# A minibinder against a DUF4352 domain-containing protein

The target is a DUF4352 domain-containing protein, or possibly one domain of it. Its site combines an exposed strand, neighboring loops and a mixture of charged and nonpolar side chains.

Target sequence: MKRIAVWVGGIALLVAAWGITQVSPGQELTESSFVETVGIGERAVGRQMAVTVTDVAAAQRISDGTGWAADGSWVVVDVRAEAVTTEEGAVLGLITLVIDGDTYRASERPVSLLRRVLEVGAPTTGSVAFEVPASLRDGEAVIRFTVSDRDWRLDSVVEFPVDLGTLSWDGERELAPVAGGGV

Starting minibinder, 93 residues: DDYYEYPNKKGKDPEAIKVVEFTKDFIDKDPNVEFIRAIFFKKKGILLIEIEYFHKKDLEVAHNFMQKLKKEVKKNFKSVKKVSIDVSLIRLN

Backbone model:
């Protein structure tokens, strides 16, 4: 047990370090982890969830349809996701934007897809938002989905590369409402 | 084996302990930043840091802090090849 736990922990951190410090499409972790990298609009299938990023937009102001709004340098990501297993609920607990080796967690301020429980065969749609420093607006980034909140383990990761420099940062964007699922 | 993680104190590598302790001490000097955890893998030279940054207005201050931290760690420890920071940006209103 102790050797297995140390080994799994060590592998998870090595994969996380590799994934954090490298922005490369199609990377695959062969030891004890599964990473799938696909383009925007394409379906990525991990061990626990299937995810499609359907749109990526930047904005200088976002809102969530509840009366909440915020100015900033925002990246809004529209997502369709579902659970892959027959067990109830893969959870969208850790959605991150990786820029130049650093990881920015999805904002908890707006009502969003973050932390939603997914169902098998019943896609859930909505948005998540990232607030980023203005100096990073033209960086190459990766949108990353994992099941657990801040898990160093090398379970399953799905990734979507995006070049933030191709986005228009001048507009406003309302997050898509959370819809669908077996709820 | 060739690593150290804090606060769970897993690993025993003496160099990794020094790197992680320096990192925590640097972060602790800034009242707007909370240290959550760090791990250094000596074999690959990879330092992973998790922080929460508390700020009301300017995320560039958080970014500048992160760059300064990376620079100071690399300056003081030649074994550190890459530094990656996982940040939660917490806006106080």
């Amino acid at each position: 047990m102790k050797r297995i736990a140390v080994w799994v922990g060590g592998i998870a951190l090595l994969v996380a370090a590799w994934g954090i410090t490298q922005v490369s499409p199609g990377q695959e972790l062969t030891e004890s982890s599964f990473v799938e990298t696909v383009g925007i609009g394409e379906r990525a299938v991990g061990r626990q969830m299937a995810v499609t990023v359907t749109d990526v937009a930047a904005a200088q102001r976002i809102s969530d349809g509840t009366g909440w709004a915020a100015d900033g340098s925002w990246v809004v990501v529209d997502v369709r996701a579902e659970a892959v297993t027959t067990e109830e609920g893969a959870v969208l607990g850790l959605i991150t934007l990786v820029i130049d080796g650093d990881t920015y967690r999805a904002s908890e301020r707006p009502v969003s897809l973050l932390r939603r429980v997914l169902e098998v065969g019943a896609p859930t749609t909505g948005s998540v938002a990232f607030e980023v420093p203005a100096s990073l607006r033209d960086g190459e980034a990766v949108i990353r989905f994992t099941v657990s909140d801040r898990d160093w383990r090398l379970d399953s990761v799905v990734e979507f590369p995006v070049d933030l420099g191709t986005l228009s940062w001048d507009g406003e964007r309302e997050l898509a409402p959370v819809a669908g699922g077996g709820v | 084996d060739d690593y150290y993680e804090y606060p769970n104190k897993k690993g025993k590598d003496p160099e990794a302990i020094k790197v992680v302790e320096f990192t925590k001490d640097f972060i602790d000097k800034d009242p707007n930043v909370e240290f959550i955890r760090a791990i250094f893998f000596k074999k690959k030279g990879i330092l992973l840091i998790e922080i929460e940054y508390f700020h009301k207005k300017d995320l560039e201050v958080a970014h500048n802090f992160m760059q300064k931290l990376k620079k100071e760690v690399k300056k003081n420890f030649k074994s550190v090849k890459k530094v990656s920071i996982d940040v939660s940006l917490i806006r106080l209103n």

Initially, the binder's fourth strand pairs with the backbone of target Thr103 and Arg105, while its second helix lies against target Asp102 and the loop around Pro133. All structures and binding effects here are computed, and however reasonable they look, none has been measured. Each candidate modifies the template, meaning the best design so far.

## 1. Asp86Ile

Binder Asp86, on the pairing strand, rests against target Thr103 and forms salt bridges with Arg105 and Arg150. Isoleucine here is predicted to be harmless but no improvement, so the template stands. Ile86 keeps the Thr103 contact without the salt bridges, which may therefore contribute little net stability.

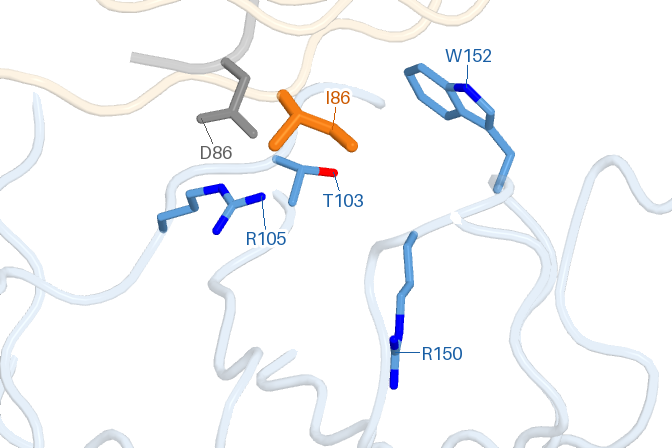
Asp86Ile near target Thr103, Arg105 and Arg150, with the old side chain gray, the new one orange and target residues blue. Only one of the repeated predictions is pictured each time, with dashes for its possible hydrogen bonds; the text follows the consensus of the predictions, so the two can differ.

## 2. Glu50Tyr and Ile85Lys

Binder Glu50 pairs with target Arg105 and Arg150, while the backbone of binder Ile85 hydrogen-bonds to target Asp102 and Thr103. Together the substitutions are predicted to destabilize the complex severely, and both are dropped. Tyr50 only grazes Arg105. Lys85 keeps the backbone bonds and adds a salt bridge to Asp102, but binder Met66 loses its contact there. A new ion pair evidently need not repay disturbed packing, though either substitution could be responsible.

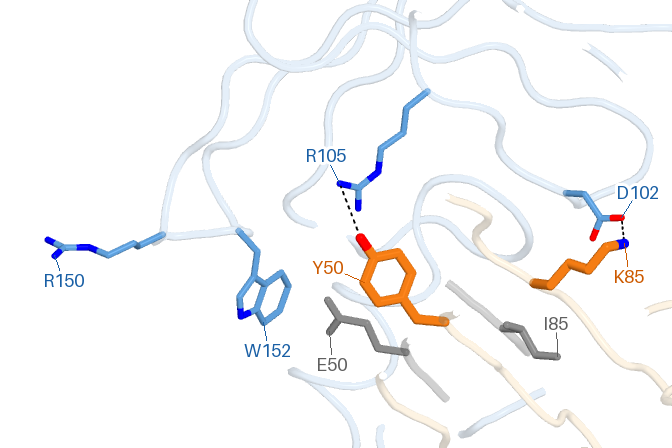
Ile85Lys and Glu50Tyr with target Asp102, Arg105 and Arg150.

## 3. Met66Tyr

From the second helix, binder Met66 leans on target Asp102. Tyrosine is predicted to be harmful and is not kept. Its ring merely brushes target Tyr104, and binder Val87 loses its packing on that residue. A rigid ring probably fits this space less well than flexible methionine.

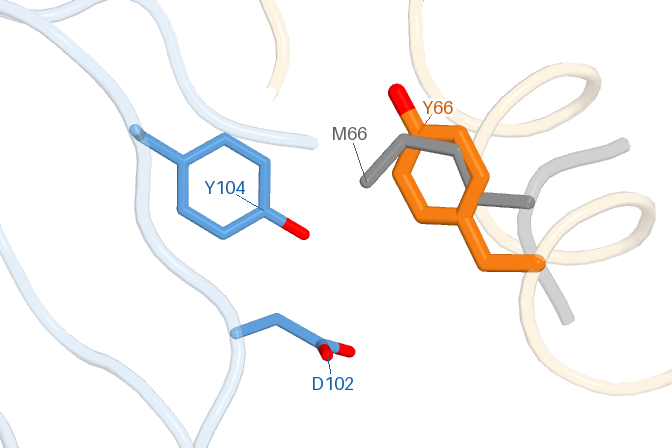
Met66Tyr beside target Asp102 and Tyr104.

## 4. Lys44Ser, Glu50Val and His63Tyr

In the binder, loop residue Lys44 has no lasting partner, Glu50 bridges target Arg105 and Arg150, and His63 lies against target Pro133 and Leu136. The combination is predicted to stabilize the complex and becomes the template.

Ser44 and Val50 only skim target Val23 and Arg105, respectively, and Tyr63 keeps the histidine's partners. As the binder shifts, its Met66 gains packing on target Tyr104. That packing may outweigh the lost salt bridges, but no single substitution can be credited.

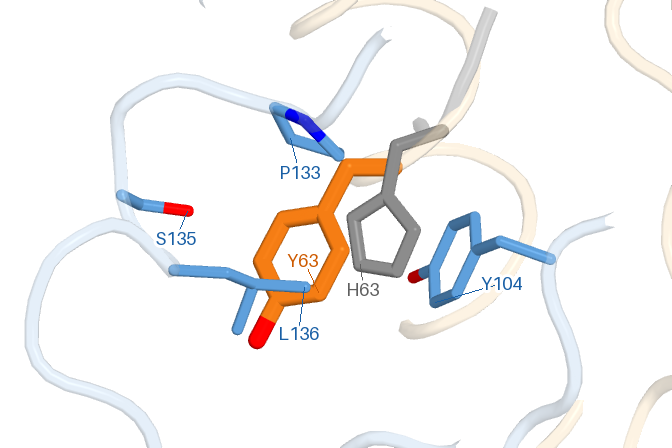
His63Tyr against target Pro133, Ser135 and Leu136.

## 5. Arg37Trp and Asn93Gln

Neither Arg37, on the binder's second strand, nor its terminal Asn93 consistently touches the target. The pair is predicted to leave stability about the same and is set aside. Trp37 reaches target Ile11, and binder Glu52 pairs with target Arg3, yet these additions bring no evident benefit.

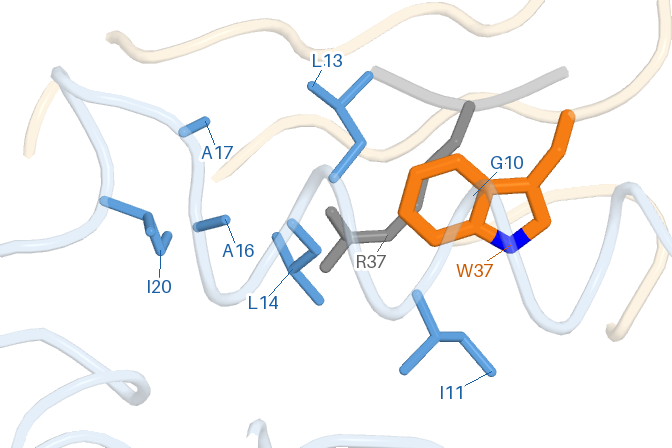
Arg37Trp near target Ile11 and Leu14.

## 6. Phe41Asn and Met66Ser

Binder Phe41 scarcely reaches target Ser24, whereas binder Met66 packs against target Asp102 and Tyr104. This candidate is predicted to destabilize the complex and is discarded. Asn41 remains marginal, Ser66 loses contact, and binder Asp86 and Leu89 lose their packing on target Thr103 and Tyr104. Serine is plausibly too short to replace methionine, although Phe41Asn may contribute.

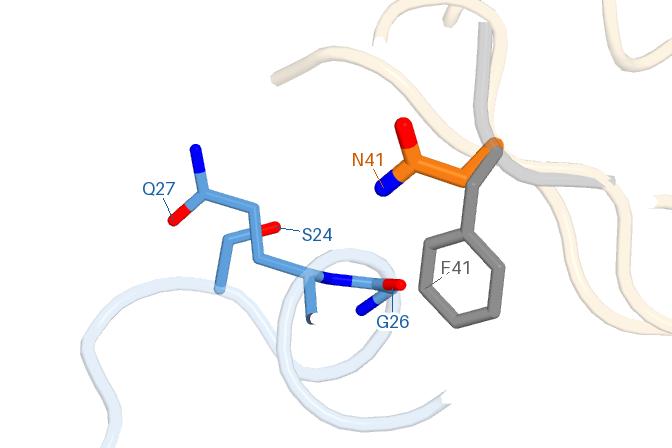
Phe41Asn near target Ser24, Gly26 and Gln27, with the old binder superimposed on the new pose.

## 7. Tyr63His and Arg91Leu

Binder Tyr63 covers target Pro133 and Leu136. Binder Arg91 forms a salt bridge with target Glu131 but also presses against the like-charged Arg109. Changing both is predicted to be helpful, and this candidate is the new template.

The restored His63 keeps the same partners, while Leu91 packs against Arg109 without a charge. Relief of repulsion may more than repay the lost salt bridge, although the substitutions are not tested separately.

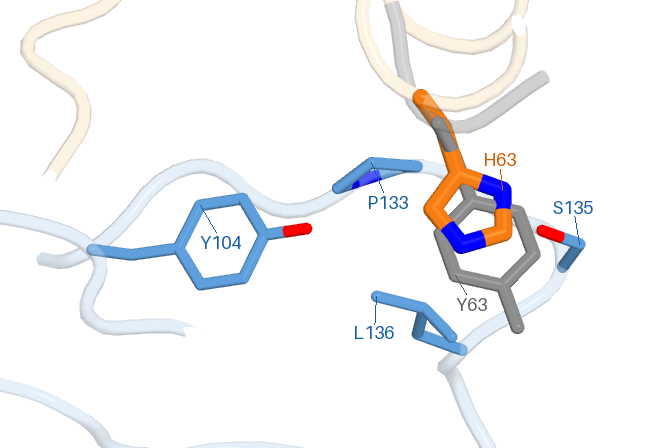
Tyr63His beside target Pro133, Ser135 and Leu136.

## 8. Glu5Gly and Leu89Phe

Binder Glu5 has no regular target contact, and binder Leu89 sits against target Tyr104. The substitutions are predicted to be harmless, without displacing the template. Phe89 retains Tyr104 and extends to target Pro133, suggesting room for a larger hydrophobic group but little need for one.

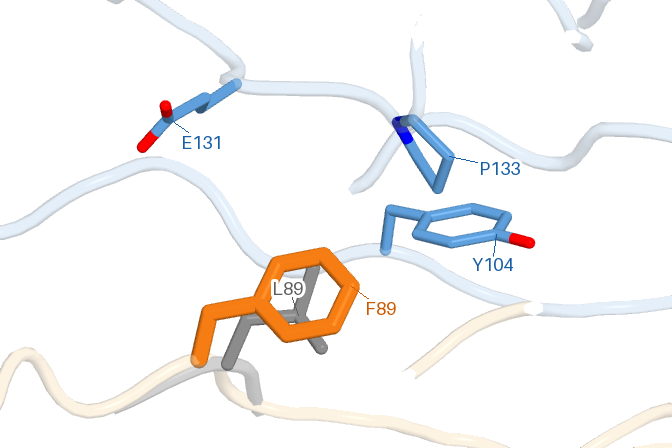
Leu89Phe with target Tyr104, Glu131 and Pro133.

## 9. Ser44Lys

Binder Ser44 now makes no persistent contact. Restoring lysine is predicted to have little effect, so serine stays. Lysine also finds no partner, which suggests that this loop position contributes little to the gain in candidate 4.

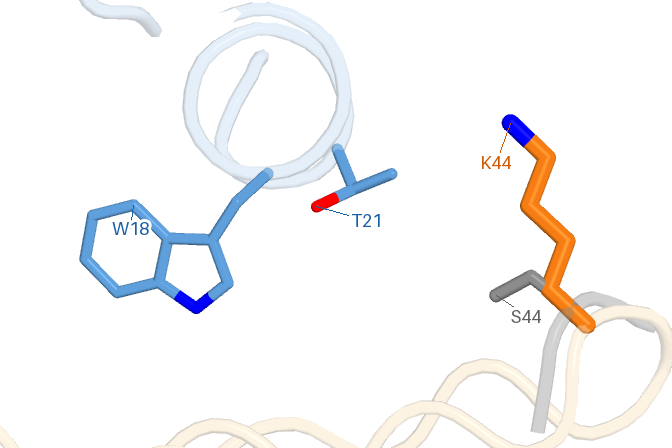
Ser44Lys with target Trp18 and Thr21.

## 10. Asp1Val

The binder's first residue, Asp1, does not engage the target. Valine is predicted neither to stabilize nor to destabilize the complex, and is not retained. It too lacks a partner, so charge here probably matters little.

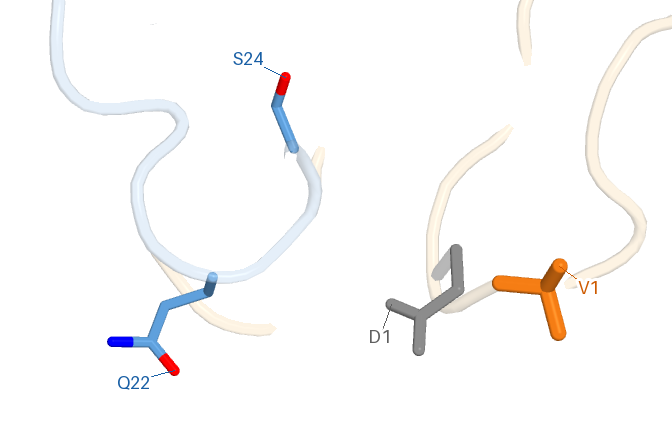
Asp1Val with target Gln22 and Ser24.

## 11. Phe41Val

In this template, binder Phe41 touches target Leu29. Shrinking it to valine is predicted to be harmless, and the template is unchanged. Val41 gives up the contact, which appears dispensable.

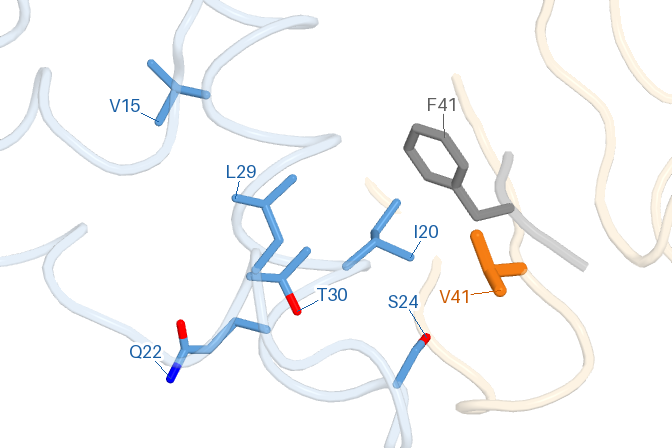
Phe41Val near target Val15, Ser24 and Leu29.

## 12. Leu59Ala

Leu59, on the binder's second helix, lies against target Glu131, Val132 and Pro133. Alanine is predicted to stabilize the complex and enters the template.

Ala59 still touches Glu131 and Pro133. The binder resettles: its His55 hydrogen-bonds to Glu131, its Leu89 packs against the same residue, and its Leu48 meets target Leu14, although its Glu60 leaves Pro133. The smaller side chain probably lets the surrounding surfaces fit together better.

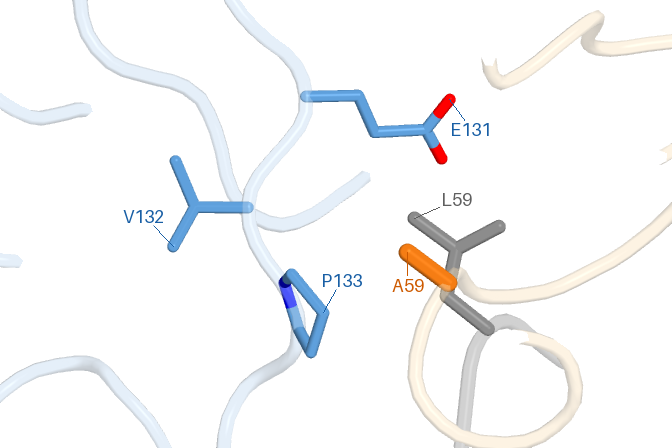
Leu59Ala against target Glu131, Val132 and Pro133.

## 13. Ala38Ile

Ala38, on the binder's second strand, has no steady partner in the target. No appreciable change in stability is predicted with isoleucine, and alanine stays. The added bulk makes no contact either, apparently lying too far from the interface.

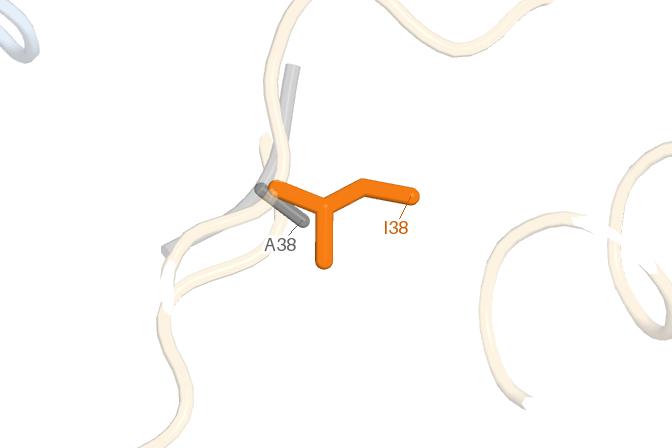
Ala38Ile, with the old binder superimposed on the new pose and no target residue near enough to draw.

## 14. Ile39Val, Ala59Thr and Glu60Asp

Binder Ile39 lacks a target partner, and binder Ala59 touches target Glu131 and Pro133. Binder Glu60 hydrogen-bonds to the backbone of target Ala134 and Ser135 and to the serine's side chain. The set is predicted to be very harmful and is rejected.

Asp60 preserves those bonds, and Thr59 adds one to the backbone of target Val132. Elsewhere, however, binder His63 loses a hydrogen bond to target Ser135, binder Asn93 loses one to target Ala69, and binder Met66 leaves target Tyr104. Branching at 59 or shorter reach at 60 may displace the helix.

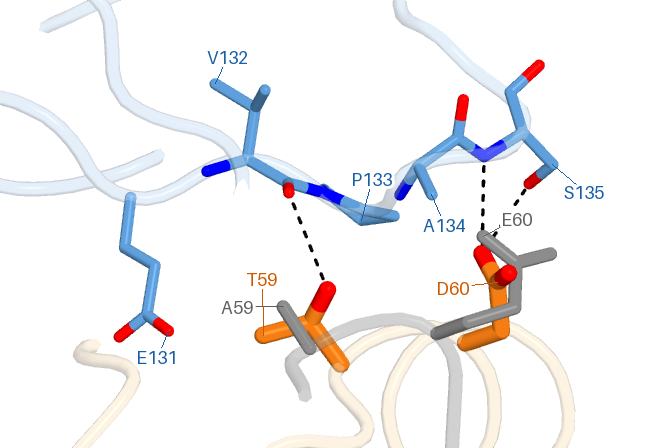
Glu60Asp and Ala59Thr along target Glu131 through Ser135.

## 15. Lys43Gln, Ala59Phe and Leu91Ile

In the binder, Lys43 is unengaged, Ala59 meets target Glu131 and Pro133, and the Leu91 backbone hydrogen-bonds to target Arg109. These substitutions are predicted to destabilize the complex greatly, and none is kept.

Phe59 retains alanine's partners, and Ile91 packs against Arg109 in place of the backbone bond. Binder His55 loses its hydrogen bond to Glu131, and binder Asn93 its bonds to target Ala69 and Arg109. Crowding at 59 would agree with candidate 12, but the other substitutions may share the blame.

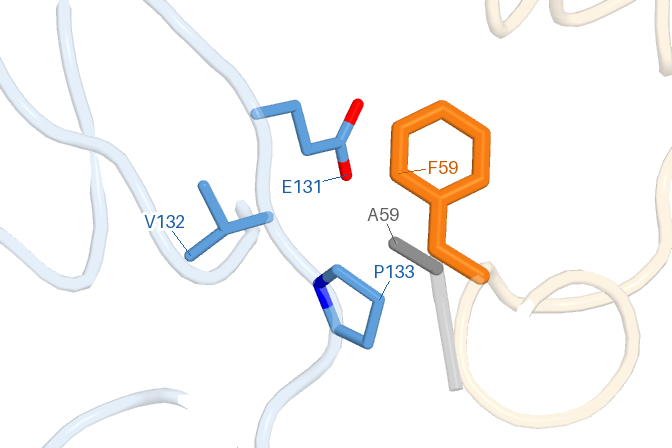
Ala59Phe against target Glu131, Val132 and Pro133.

## 16. Phe41Ser and Asp86Asn

Binder Phe41 now rests on target Val15, while binder Asp86 touches target Thr103 and forms a salt bridge with Arg105. The pair is predicted to be harmless, leaving the template in place. Ser41 loses contact, and Asn86 keeps its packing while hydrogen-bonding to Arg105. Binder Leu48 leaves target Leu14, but binder Ile51 and Leu89 gain contacts with target Arg105 and Pro133, respectively. As with isoleucine, a charge at 86 seems unnecessary.

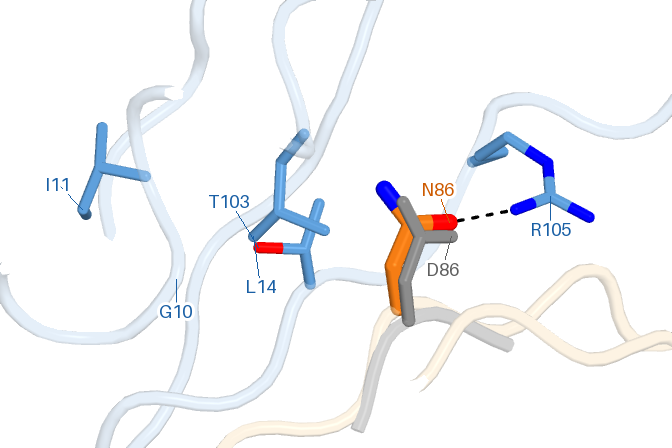
Asp86Asn near target Leu14, Thr103 and Arg105.

## 17. Ile36Lys

Binder Ile36 packs against Trp7 in the target's N-terminal helix. Lysine is predicted to leave stability essentially unchanged and is not adopted. The Trp7 contact disappears, as does that between binder Leu48 and target Val15, suggesting that this patch is secondary.

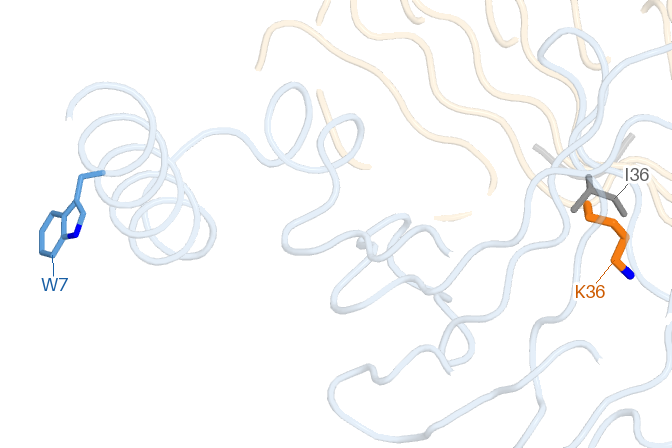
Ile36Lys with target Trp7.

## What the target wants from a binder

The best design is candidate 12, which carries Lys44Ser, Glu50Val, Leu59Ala and Arg91Leu. Its interface is confidently modelled, and its complex is predicted to be far more stable than the starting one.

Final sequence: DDYYEYPNKKGKDPEAIKVVEFTKDFIDKDPNVEFIRAIFFKKSGILLIVIEYFHKKDAEVAHNFMQKLKKEVKKNFKSVKKVSIDVSLILLN

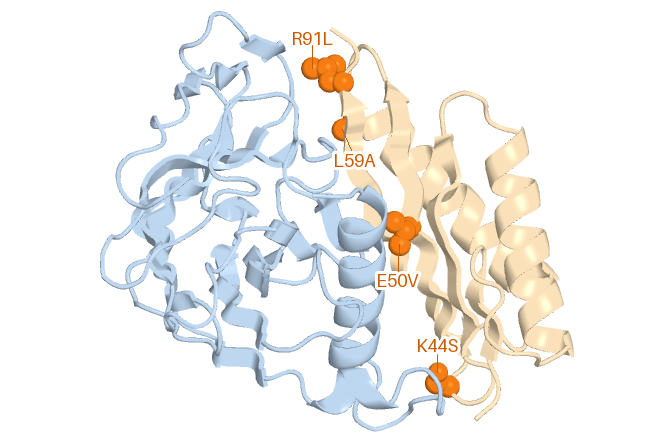
The final complex, with the target pale blue, the binder pale orange and side chains that differ from the start as orange spheres.

The predictions favor a binder strand that pairs with target Thr103 and Arg105 through the backbone at positions 85 and 87, with hydrophobic side chains at 87 and 89 against target Tyr104. An uncharged leucine at 91 appears to suit the neighborhood of target Arg109.

On the binder's helix, they favor flexible methionine at 66 against target Asp102 and Tyr104, and small alanine at 59 beside target Pro133, the only gain traced to a single substitution. Binder Glu60 and His63 hold the target loop around Ser135, while binder His55 and Lys70 supply polar partners for target Glu131 and Asp102.

The predictions argue against tyrosine at binder position 66 and leucine at 59. Less certainly, because other substitutions accompany them, they disfavor serine at 66, threonine or phenylalanine at 59, aspartate at 60, tyrosine at 50 and lysine at 85. Salt bridges from 50 and 86 seem optional, and the changes tried at 1, 36, 38 and 44, like valine at 41, make little difference. Overall, the models favor a close fit of helix and strand over added bulk or extra ion pairs.